Mutating a minibinder against a bacterial SH3b domain-containing protein

The target is an SH3b domain-containing protein from Pseudomonadota.

Target sequence: MGFVRNFASKSALGCAIWAAACGAGLAANAPGTASGLPVPRYVSLKSDHVNVRAGPTKDQDVTWIYTRSGLPVEITAEFENWRRVRDSEGAEGWVYHSLLSGRRTAVVTMKKKDDLAPIYDRADATSGVAAKLQAGVVATVKRCNEGWCRIAGNGFDGWIEQQRLWGVYADEKVN

Starting binder: MSEDLEMEVEVKSKKEAKKKAKEILKKYGGEIVDSEFPEDSYIIVYPKGQDDPVVFTRNPKGSEDEKEQ

A model of the two together, with the target as the first chain:
């Protein structure tokens, strides 16, 4: 039902095919207009009180406050000293750059209702299970390679499938 | 007290950061929060009467410029 209508709107498909053929690496991460660093990119919060504003100035209303130190967010736009961020729940707003760190963290995601995410002794699902983590746990990302990340937090250290994390791009190498 | 307190202040040490933060707290009140990543920034001060904090940092450009590891 929906698939047939999507094909009928094919005028957008020509652009997508063109982008896949020509722009495979070029459109992914443009340099930020303020920082010169890739946009988008993952960063993390420095404190447990980070104001999020409706726009990129001090005069814009604070719309909510992040209260978790180390929470990963994705920078999606830059303006002067302000960064537009998106969180794992899809909320977006503007944060002052000095409250963001390039240190990498990630949130464990839910694969299915009420599951736990296993972490392993090696980047190999047949190795020993080091711990099982609830969705919503925030962890430091120590390294990622070939679809696996080594993560650590309070009371755990181990390897997790990268697809169980929000805070790392698909196929991203993190050293 | 809606003065233009800078939202980021470069300092040479954590001791200098604490000294300047104490002066802000004495004048305006508020609280201090240690940075989640002390290698990037020492402390963050939230003065009363102001929405935005003052971040005391060793390296004003280094925090978000940190390369992926």
């Amino acid at each position: 039902m929906g698939f047939v209508r999507n094909f009928a709107s094919k005028s957008a498909l020509g652009c997508a095919i063109w982008a896949a053929a020509c722009g495979a690496g070029l459109a992914a991460n443009a340099p930020g207009t303020a920082s010169g660093l890739p946009v988008p990119r993952y960063v993390s919060l420095k404190s447990d009180h980070v104001n999020v504003r409706a726009g990129p100035t001090k005069d814009q209303d604070v719309t909510w406050i992040y209260t978790r130190s180390g929470l990963p967010v994705e920078i999606t736009a830059e303006f002067e000293n302000w960064r537009r961020v998106r969180d794992s729940e899809g909320a977006e707003g503007w944060v002052y750059h000095s409250l963001l760190s390039g240190r990498r963290t990630a949130v464990v995601t839910m694969k299915k209702k009420d599951d736990l995410a296993p972490i392993y002794d090696r980047a190999d699902a047949t190795s020993g299970v080091a711990a099982k983590l609830q969705a919503g746990v925030v962890a430091t990302v120590k390294r990622c390679n070939e679809g696996w990340c080594r993560i650590a937090g309070n009371g755990f250290d181990g390897w997790i499938e990268q697809q169980r994390l929000w805070g790392v791009y698909a196929d991203e190498k993190v050293n | 007290m809606s003065e233009d307190l800078e939202m980021e202040v470069e300092v040479k040490s954590k001791k200098e950061a604490k000294k300047k933060a104490k002066e802000i707290l004495k004048k305006y009140g508020g609280e201090i929060v240690d940075s989640e990543f002390p290698e990037d920034s020492y402390i963050i001060v939230y003065p009363k009467g102001q929405d935005d904090p003052v971040v005391f940092t060793r390296n004003p450009k280094g925090s978000e410029d940190e390369k992926e590891q």

All structures and binding outcomes here are computed predictions, not measurements.

Step 1. D40T/Y46H. The binder's loop residue Asp40 grazes the target's Lys46, Ser101 and Arg103, while its strand residue Tyr46 hydrogen-bonds to the target's Ser47 and His49 backbone and rests against His49. The variant scores below the starting design, which remains the incumbent. It has no reliable placement on the target. Histidine may be too short to replace tyrosine's bonds, but either mutation could be responsible.

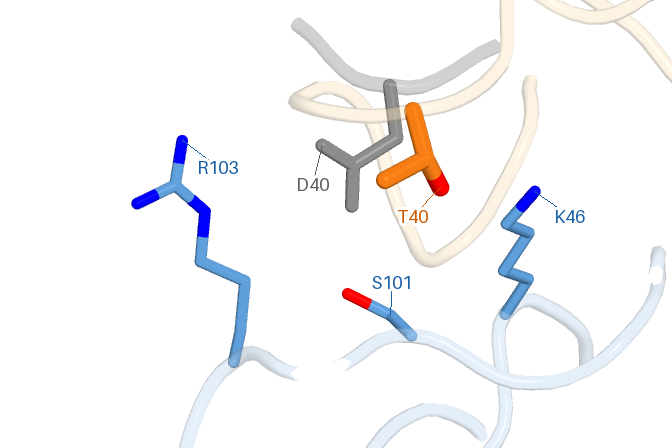
D40T near target Lys46, Ser101 and Arg103, with the old side chain in gray, the new one in orange and target residues in blue. Here and below, any dashes link polar atoms that lie close in one sampled model; the discussion ignores those that don't recur across predictions.

Step 2. F37I. Phe37, in a binder loop, lies against the target's Ser44, Lys46, Ser101 and Arg103. The result scores about level with the incumbent and is not kept. Ile37 makes no lasting contact, and binder Asp51 loses its salt bridge to target Arg53, while binder Glu8 gains a hydrogen bond to His97. The ring's packing seems dispensable.

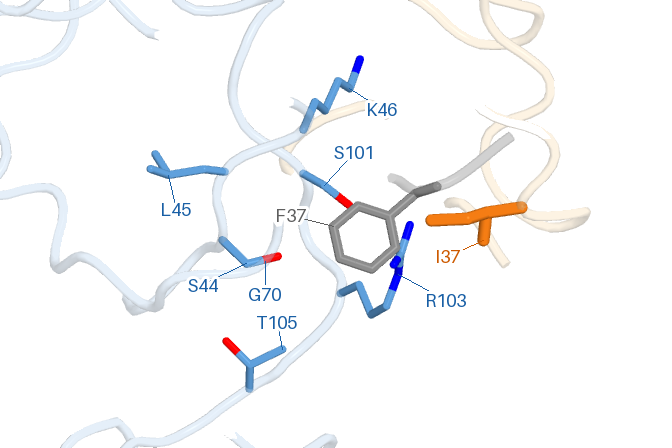
F37I with target residues including Ser44, Lys46, Ser101 and Arg103.

Step 3. F37Y/D51T/K67R. All are in binder loops. Phe37 has the packing just described, Asp51 makes a backbone hydrogen bond to target Asn51 and a salt bridge to Arg53, and Lys67 has no stable partner. The combination scores above the incumbent and replaces it. In a shifted pose, Tyr37 hydrogen-bonds to the target's Leu45 backbone, Thr51 bonds through its backbone to His49 and Asn51, and Arg67 brushes Leu37 and Gly102. The new hydrogen bonds may help, but the credit cannot be divided.

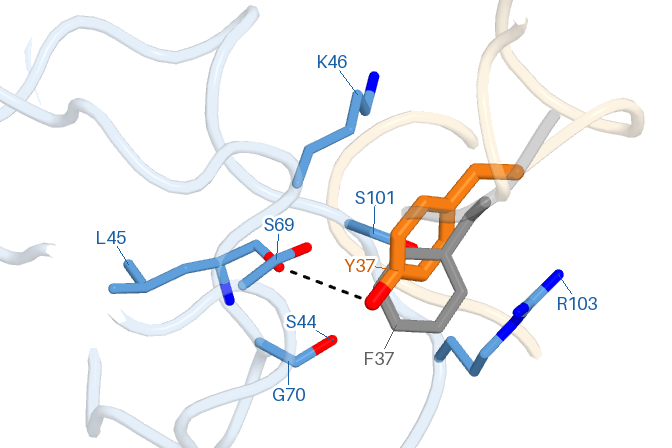
F37Y with target residues including Leu45, Lys46, Ser101 and Arg103.

Step 4. Y37Q. The binder's Tyr37 bonds to the target's Leu45 backbone and leans on Lys46, Ser101 and Arg103. Glutamine scores far above the incumbent and is carried forward. Gln37 packs only against Arg103, but binder Asp40 gains a salt bridge to that arginine, Tyr42 meets target Lys46, and Ile44 meets Leu99. A flexible polar side chain probably suits this charged patch and lets its neighbors settle. Removing the ring is not the whole explanation, since isoleucine brought no gain.

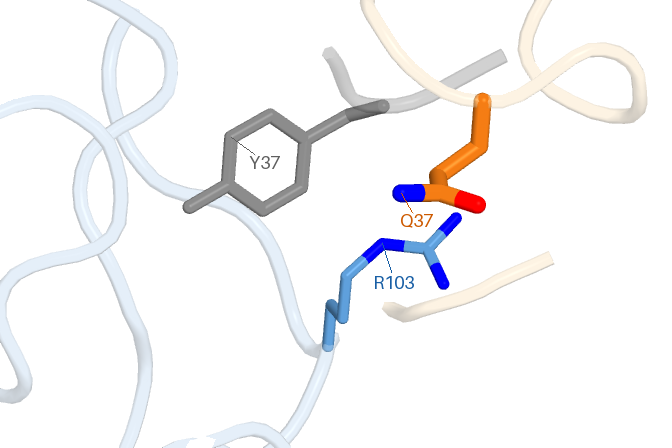
Y37Q beside target Arg103.

Step 5. E36Q/R67A. In the binder's loops, Glu36 skims target Ser69 and Arg67 rests on target Leu37. This pair scores far below the incumbent and is dropped. The pose moves, leaving Gln36 just touching Leu37 and Ala67 just touching Tyr96. Binder Glu39 and Asp40 lose their salt bridges to Arg103, and Tyr42 leaves Lys46. Those losses plausibly explain the drop, though neither mutation is isolated.

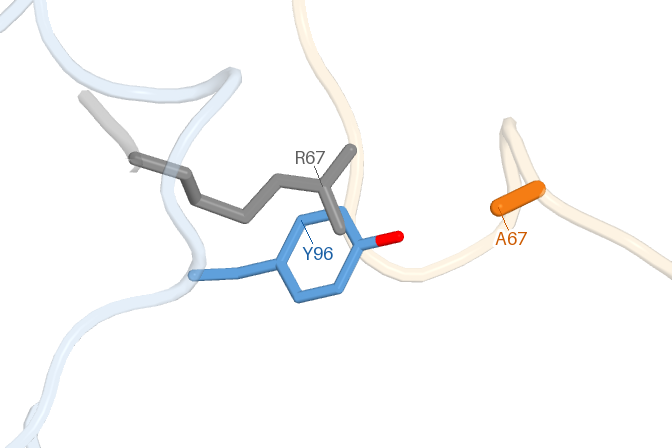
R67A near target Tyr96.

Step 6. R67S. This time Arg67, the binder residue resting on target Leu37, changes alone. Serine scores below the incumbent, so arginine stays. Ser67 holds no contact, and although binder Asp65 takes over at Leu37, the salt bridge from Glu39 to target Arg103 disappears. A long side chain may help position the binder's tail, which would also fit the alanine result.

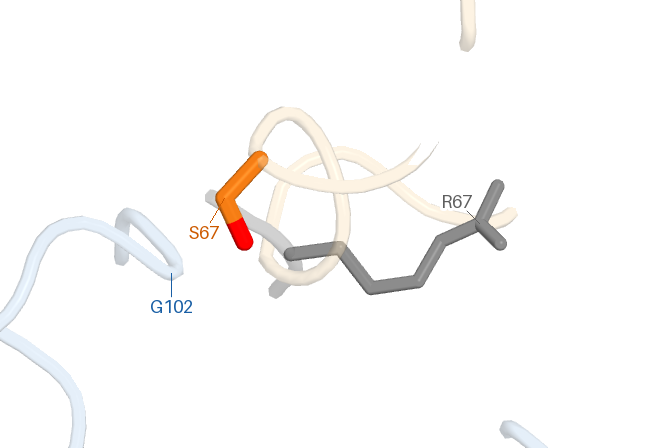
R67S near target Gly102.

Step 7. L5W/E68H. Near opposite ends of the binder, loop residue Leu5 lightly touches target Lys58, and Glu68 lightly touches Gly102 and Arg104. The variant scores below the incumbent and is set aside. Trp5 makes a backbone hydrogen bond to Lys58, and His68 bonds to and packs against Arg103. However, binder Glu8 loses its bond to His97 and Val55 comes off Leu99. Gains at the chain ends apparently do not make up for losses on the target's short helix.

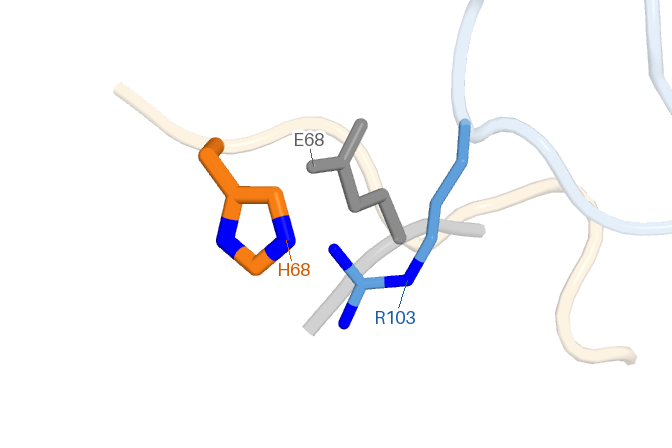
E68H beside target Arg103.

Step 8. D34E/Y42W. Both sit in binder loops, where Asp34 has no regular target partner and Tyr42 lies against Lys46. The pair scores above the incumbent and takes its place. Glu34 still makes no lasting contact, while Trp42 keeps the packing on Lys46. Binder Glu8 now also packs against Tyr96, and Val33 against Ser47. Tryptophan is the likelier contributor, since its broad ring can cover more of lysine's hydrocarbon stretch.

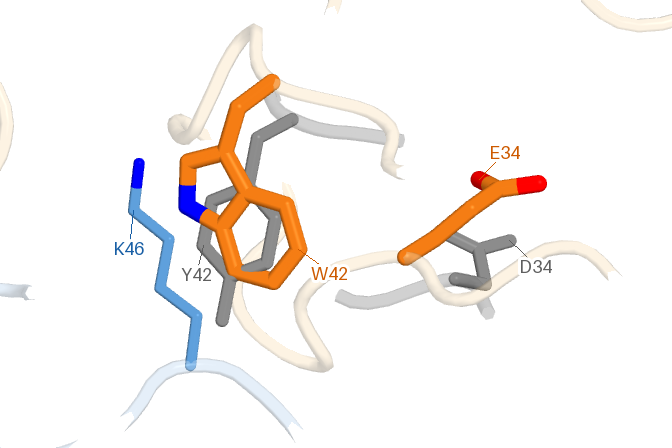
Y42W and D34E, with target Lys46.

Step 9. Y46A/T51E. The binder's Tyr46 engages target Ser47 and His49, and Thr51 makes a backbone hydrogen bond to Asn51. The variant scores far below the incumbent and is discarded. No dependable pose emerges. Alanine removes both ring and hydroxyl, whereas glutamate could in principle keep a backbone bond, so Y46A is the stronger suspect.

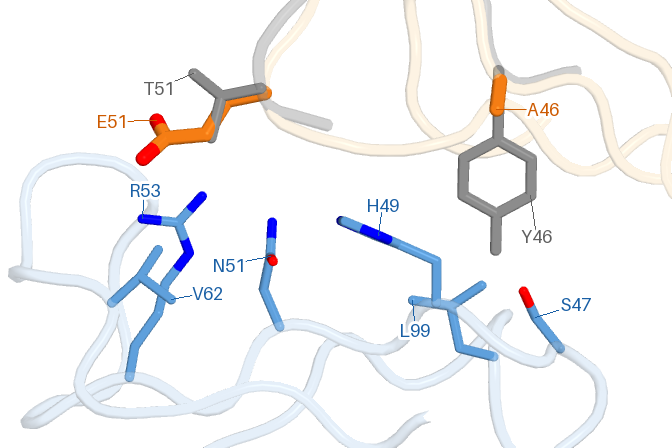
T51E and Y46A with target residues including Ser47, His49, Asn51 and Arg53.

Step 10. K26E. Lys26 is on the binder's helix and has no persistent contact with the target. The charge reversal scores about the same as the incumbent, which stays. Glu26 finds no partner either, so the position is probably too remote for its charge to matter.

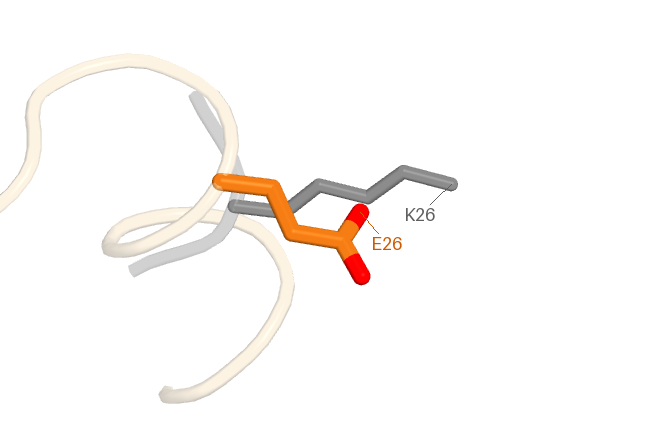
K26E, with no target residue close enough to be drawn.

Step 11. E8L. Glu8, on the binder's first strand, packs against target Tyr96 and hydrogen-bonds to His97 and Ser98. Leucine scores far below the incumbent and is not adopted. The binder can no longer be placed with confidence. Leucine offers bulk but no side-chain hydrogen bonds, which suggests that this site needs a polar partner.

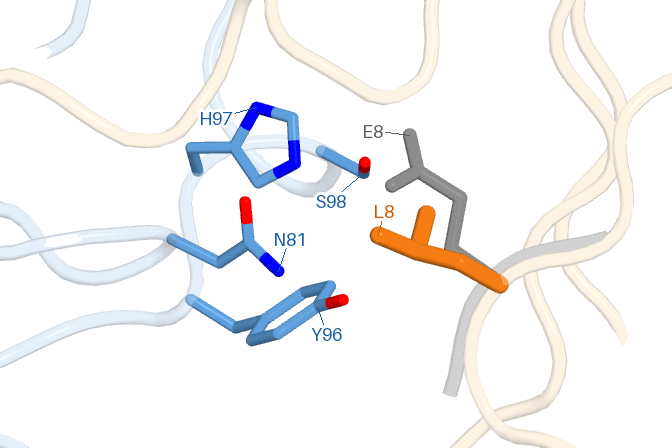
E8L with target Asn81, Tyr96, His97 and Ser98.

Step 12. W42Y. The binder's Trp42, which lies against target Lys46, reverts to tyrosine while Glu34 remains. The reversion scores below the incumbent, so tryptophan is retained. Tyr42 still touches Lys46, but binder Glu8 no longer packs against Tyr96. This isolates a benefit from tryptophan, whose larger ring may seat the whole binder a little better.

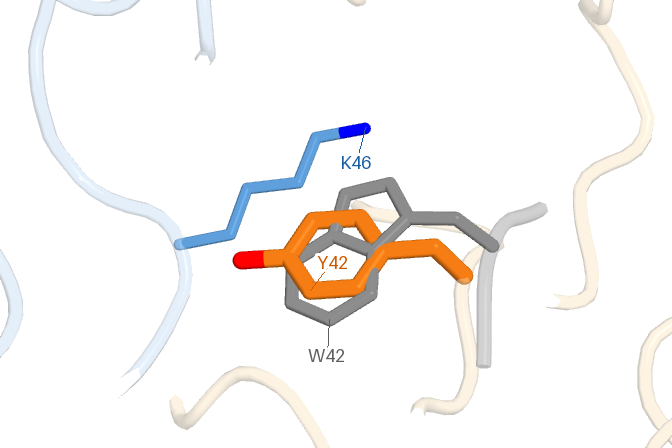
W42Y beside target Lys46.

Step 13. W42I/Y46F. The binder's Trp42 covers target Lys46, and its Tyr46 bonds to Ser47 and His49. Together the mutations score far below the incumbent and are dropped. The predicted placement becomes unreliable. Phenylalanine lacks the hydrogen-bonding hydroxyl and isoleucine lacks the broad ring, so either loss, or both, could be the cause.

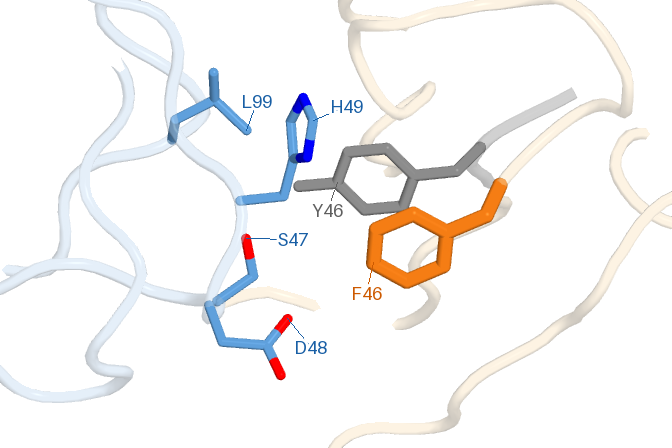
Y46F with target Ser47, Asp48, His49 and Leu99.

Step 14. S63N. Ser63, in the binder's tail, makes glancing contact with target Lys46, His97, Ser98 and Leu100. Asparagine scores roughly even with the incumbent and is not kept. Asn63 merely brushes His97 and Leu100, so neither small polar residue seems to contribute much.

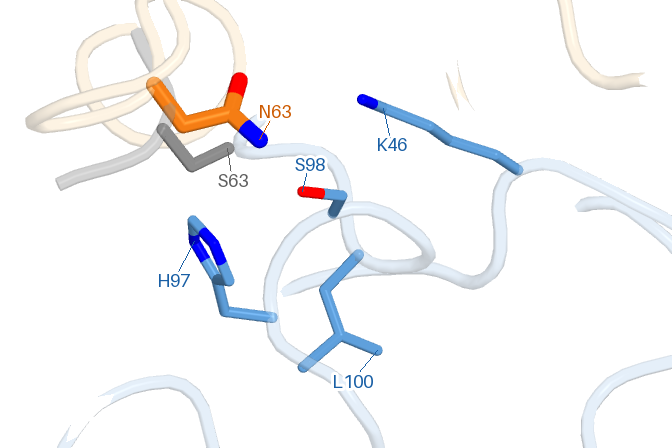
S63N with target Lys46, His97, Ser98 and Leu100.

Step 15. L5F/Y46M/T51Y. The binder's Leu5 and Thr51 make backbone hydrogen bonds to target Lys58 and Asn51, respectively, and Tyr46 holds Ser47 and His49. The variant scores far below the incumbent, which stands. Its pose is too uncertain to assign contacts. Methionine cannot reproduce tyrosine's hydroxyl bonds, though the added aromatic rings may also interfere.

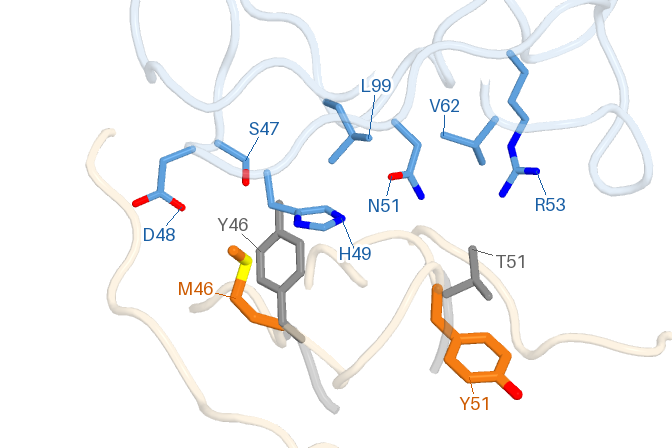
Y46M and T51Y with target residues including Ser47, His49, Asn51 and Arg53.

Step 16. Y46L/E66V/Q69H. Alongside the binder's Tyr46, with its bonds to Ser47 and His49, this changes tail residues Glu66, which grazes target Leu100 and Ser101, and Gln69, which has no fixed partner. The set scores far below the incumbent and is discarded. In a shifted pose, Leu46 packs against His49 without the hydrogen bonds, and binder Val33 leaves Ser47. Val66 grazes Gly102 and Arg103, and His69 stays free. Packing alone appears insufficient at position 46, although the tail mutations could share the blame.

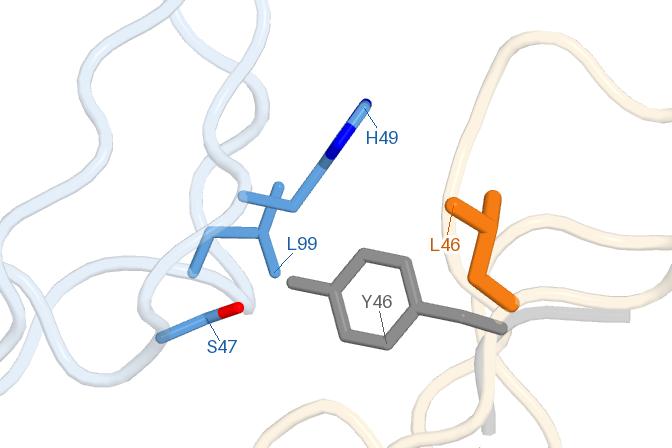
Y46L with target Ser47, His49 and Leu99.

Step 17. E68L/Q69K. At the tip of the binder's tail, Glu68 just reaches target Gly102 and Gln69 holds no contact. The pair scores on a par with the incumbent and is not carried forward. Leu68 has no lasting partner, Lys69 skims target Asn175, and binder Glu64 gains packing against Leu100. These peripheral contacts seem to matter little.

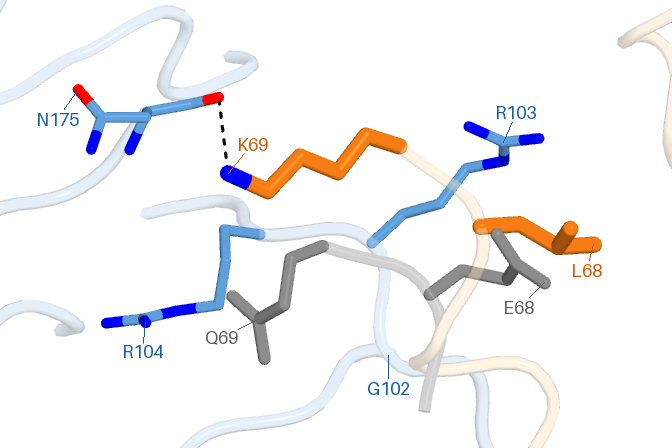
E68L and Q69K with target Gly102, Arg103, Arg104 and Asn175.

The best design is the incumbent from step 8, carrying D34E/F37Q/Y42W/D51T/K67R. It scores far above the start and has a confidently predicted interface.

Final binder: MSEDLEMEVEVKSKKEAKKKAKEILKKYGGEIVESEQPEDSWIIVYPKGQTDPVVFTRNPKGSEDEREQ

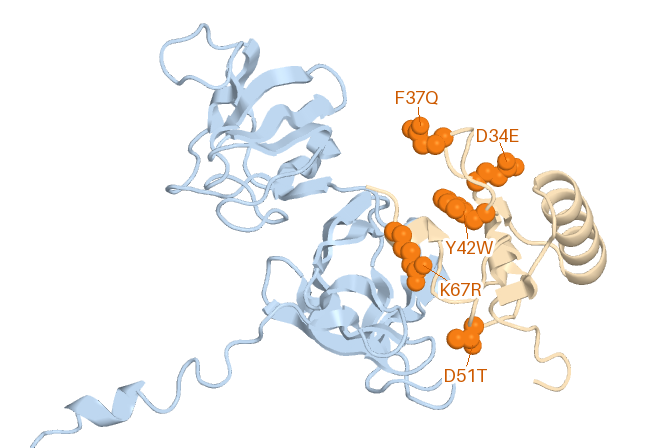
The whole final complex, with the target in pale blue, the binder in pale orange and side chains that differ from the start as orange spheres.

The predictions favor a binder that meets this target's polar groups with hydrogen bonds and packs closely around them. Binder position 8 wants a polar side chain such as glutamate for the target's His97 and Ser98. Position 46 appears to want tyrosine for Ser47 and His49: every variant replacing it scores lower, though each also carries other mutations. Tryptophan is preferred to tyrosine at 42, against target Lys46. Glutamine at 37 and arginine at 67 are favored too, perhaps indirectly, since neither is among the final model's main contacts.

The rest of the modelled interface is never mutated singly, so its requirements are less certain. Binder Ile44, Pro53 and Val55 give target Leu99 a nonpolar cover, Met7 lies against Lys58, Trp82 and Tyr96, and Val33 meets Ser47. Binder Asp52 pairs with Arg53 and bonds to Asn51, while Leu5 and Thr51 contribute backbone hydrogen bonds.

The predictions argue against purely hydrophobic replacements at binder positions 8 and 46, aromatic rings at 37, short side chains at 67, and new contacts at the chain ends that cost those with the target's His97 and Leu99. The mutations tried at 26 and 63, and the paired change at 68 and 69, make little difference to predicted binding.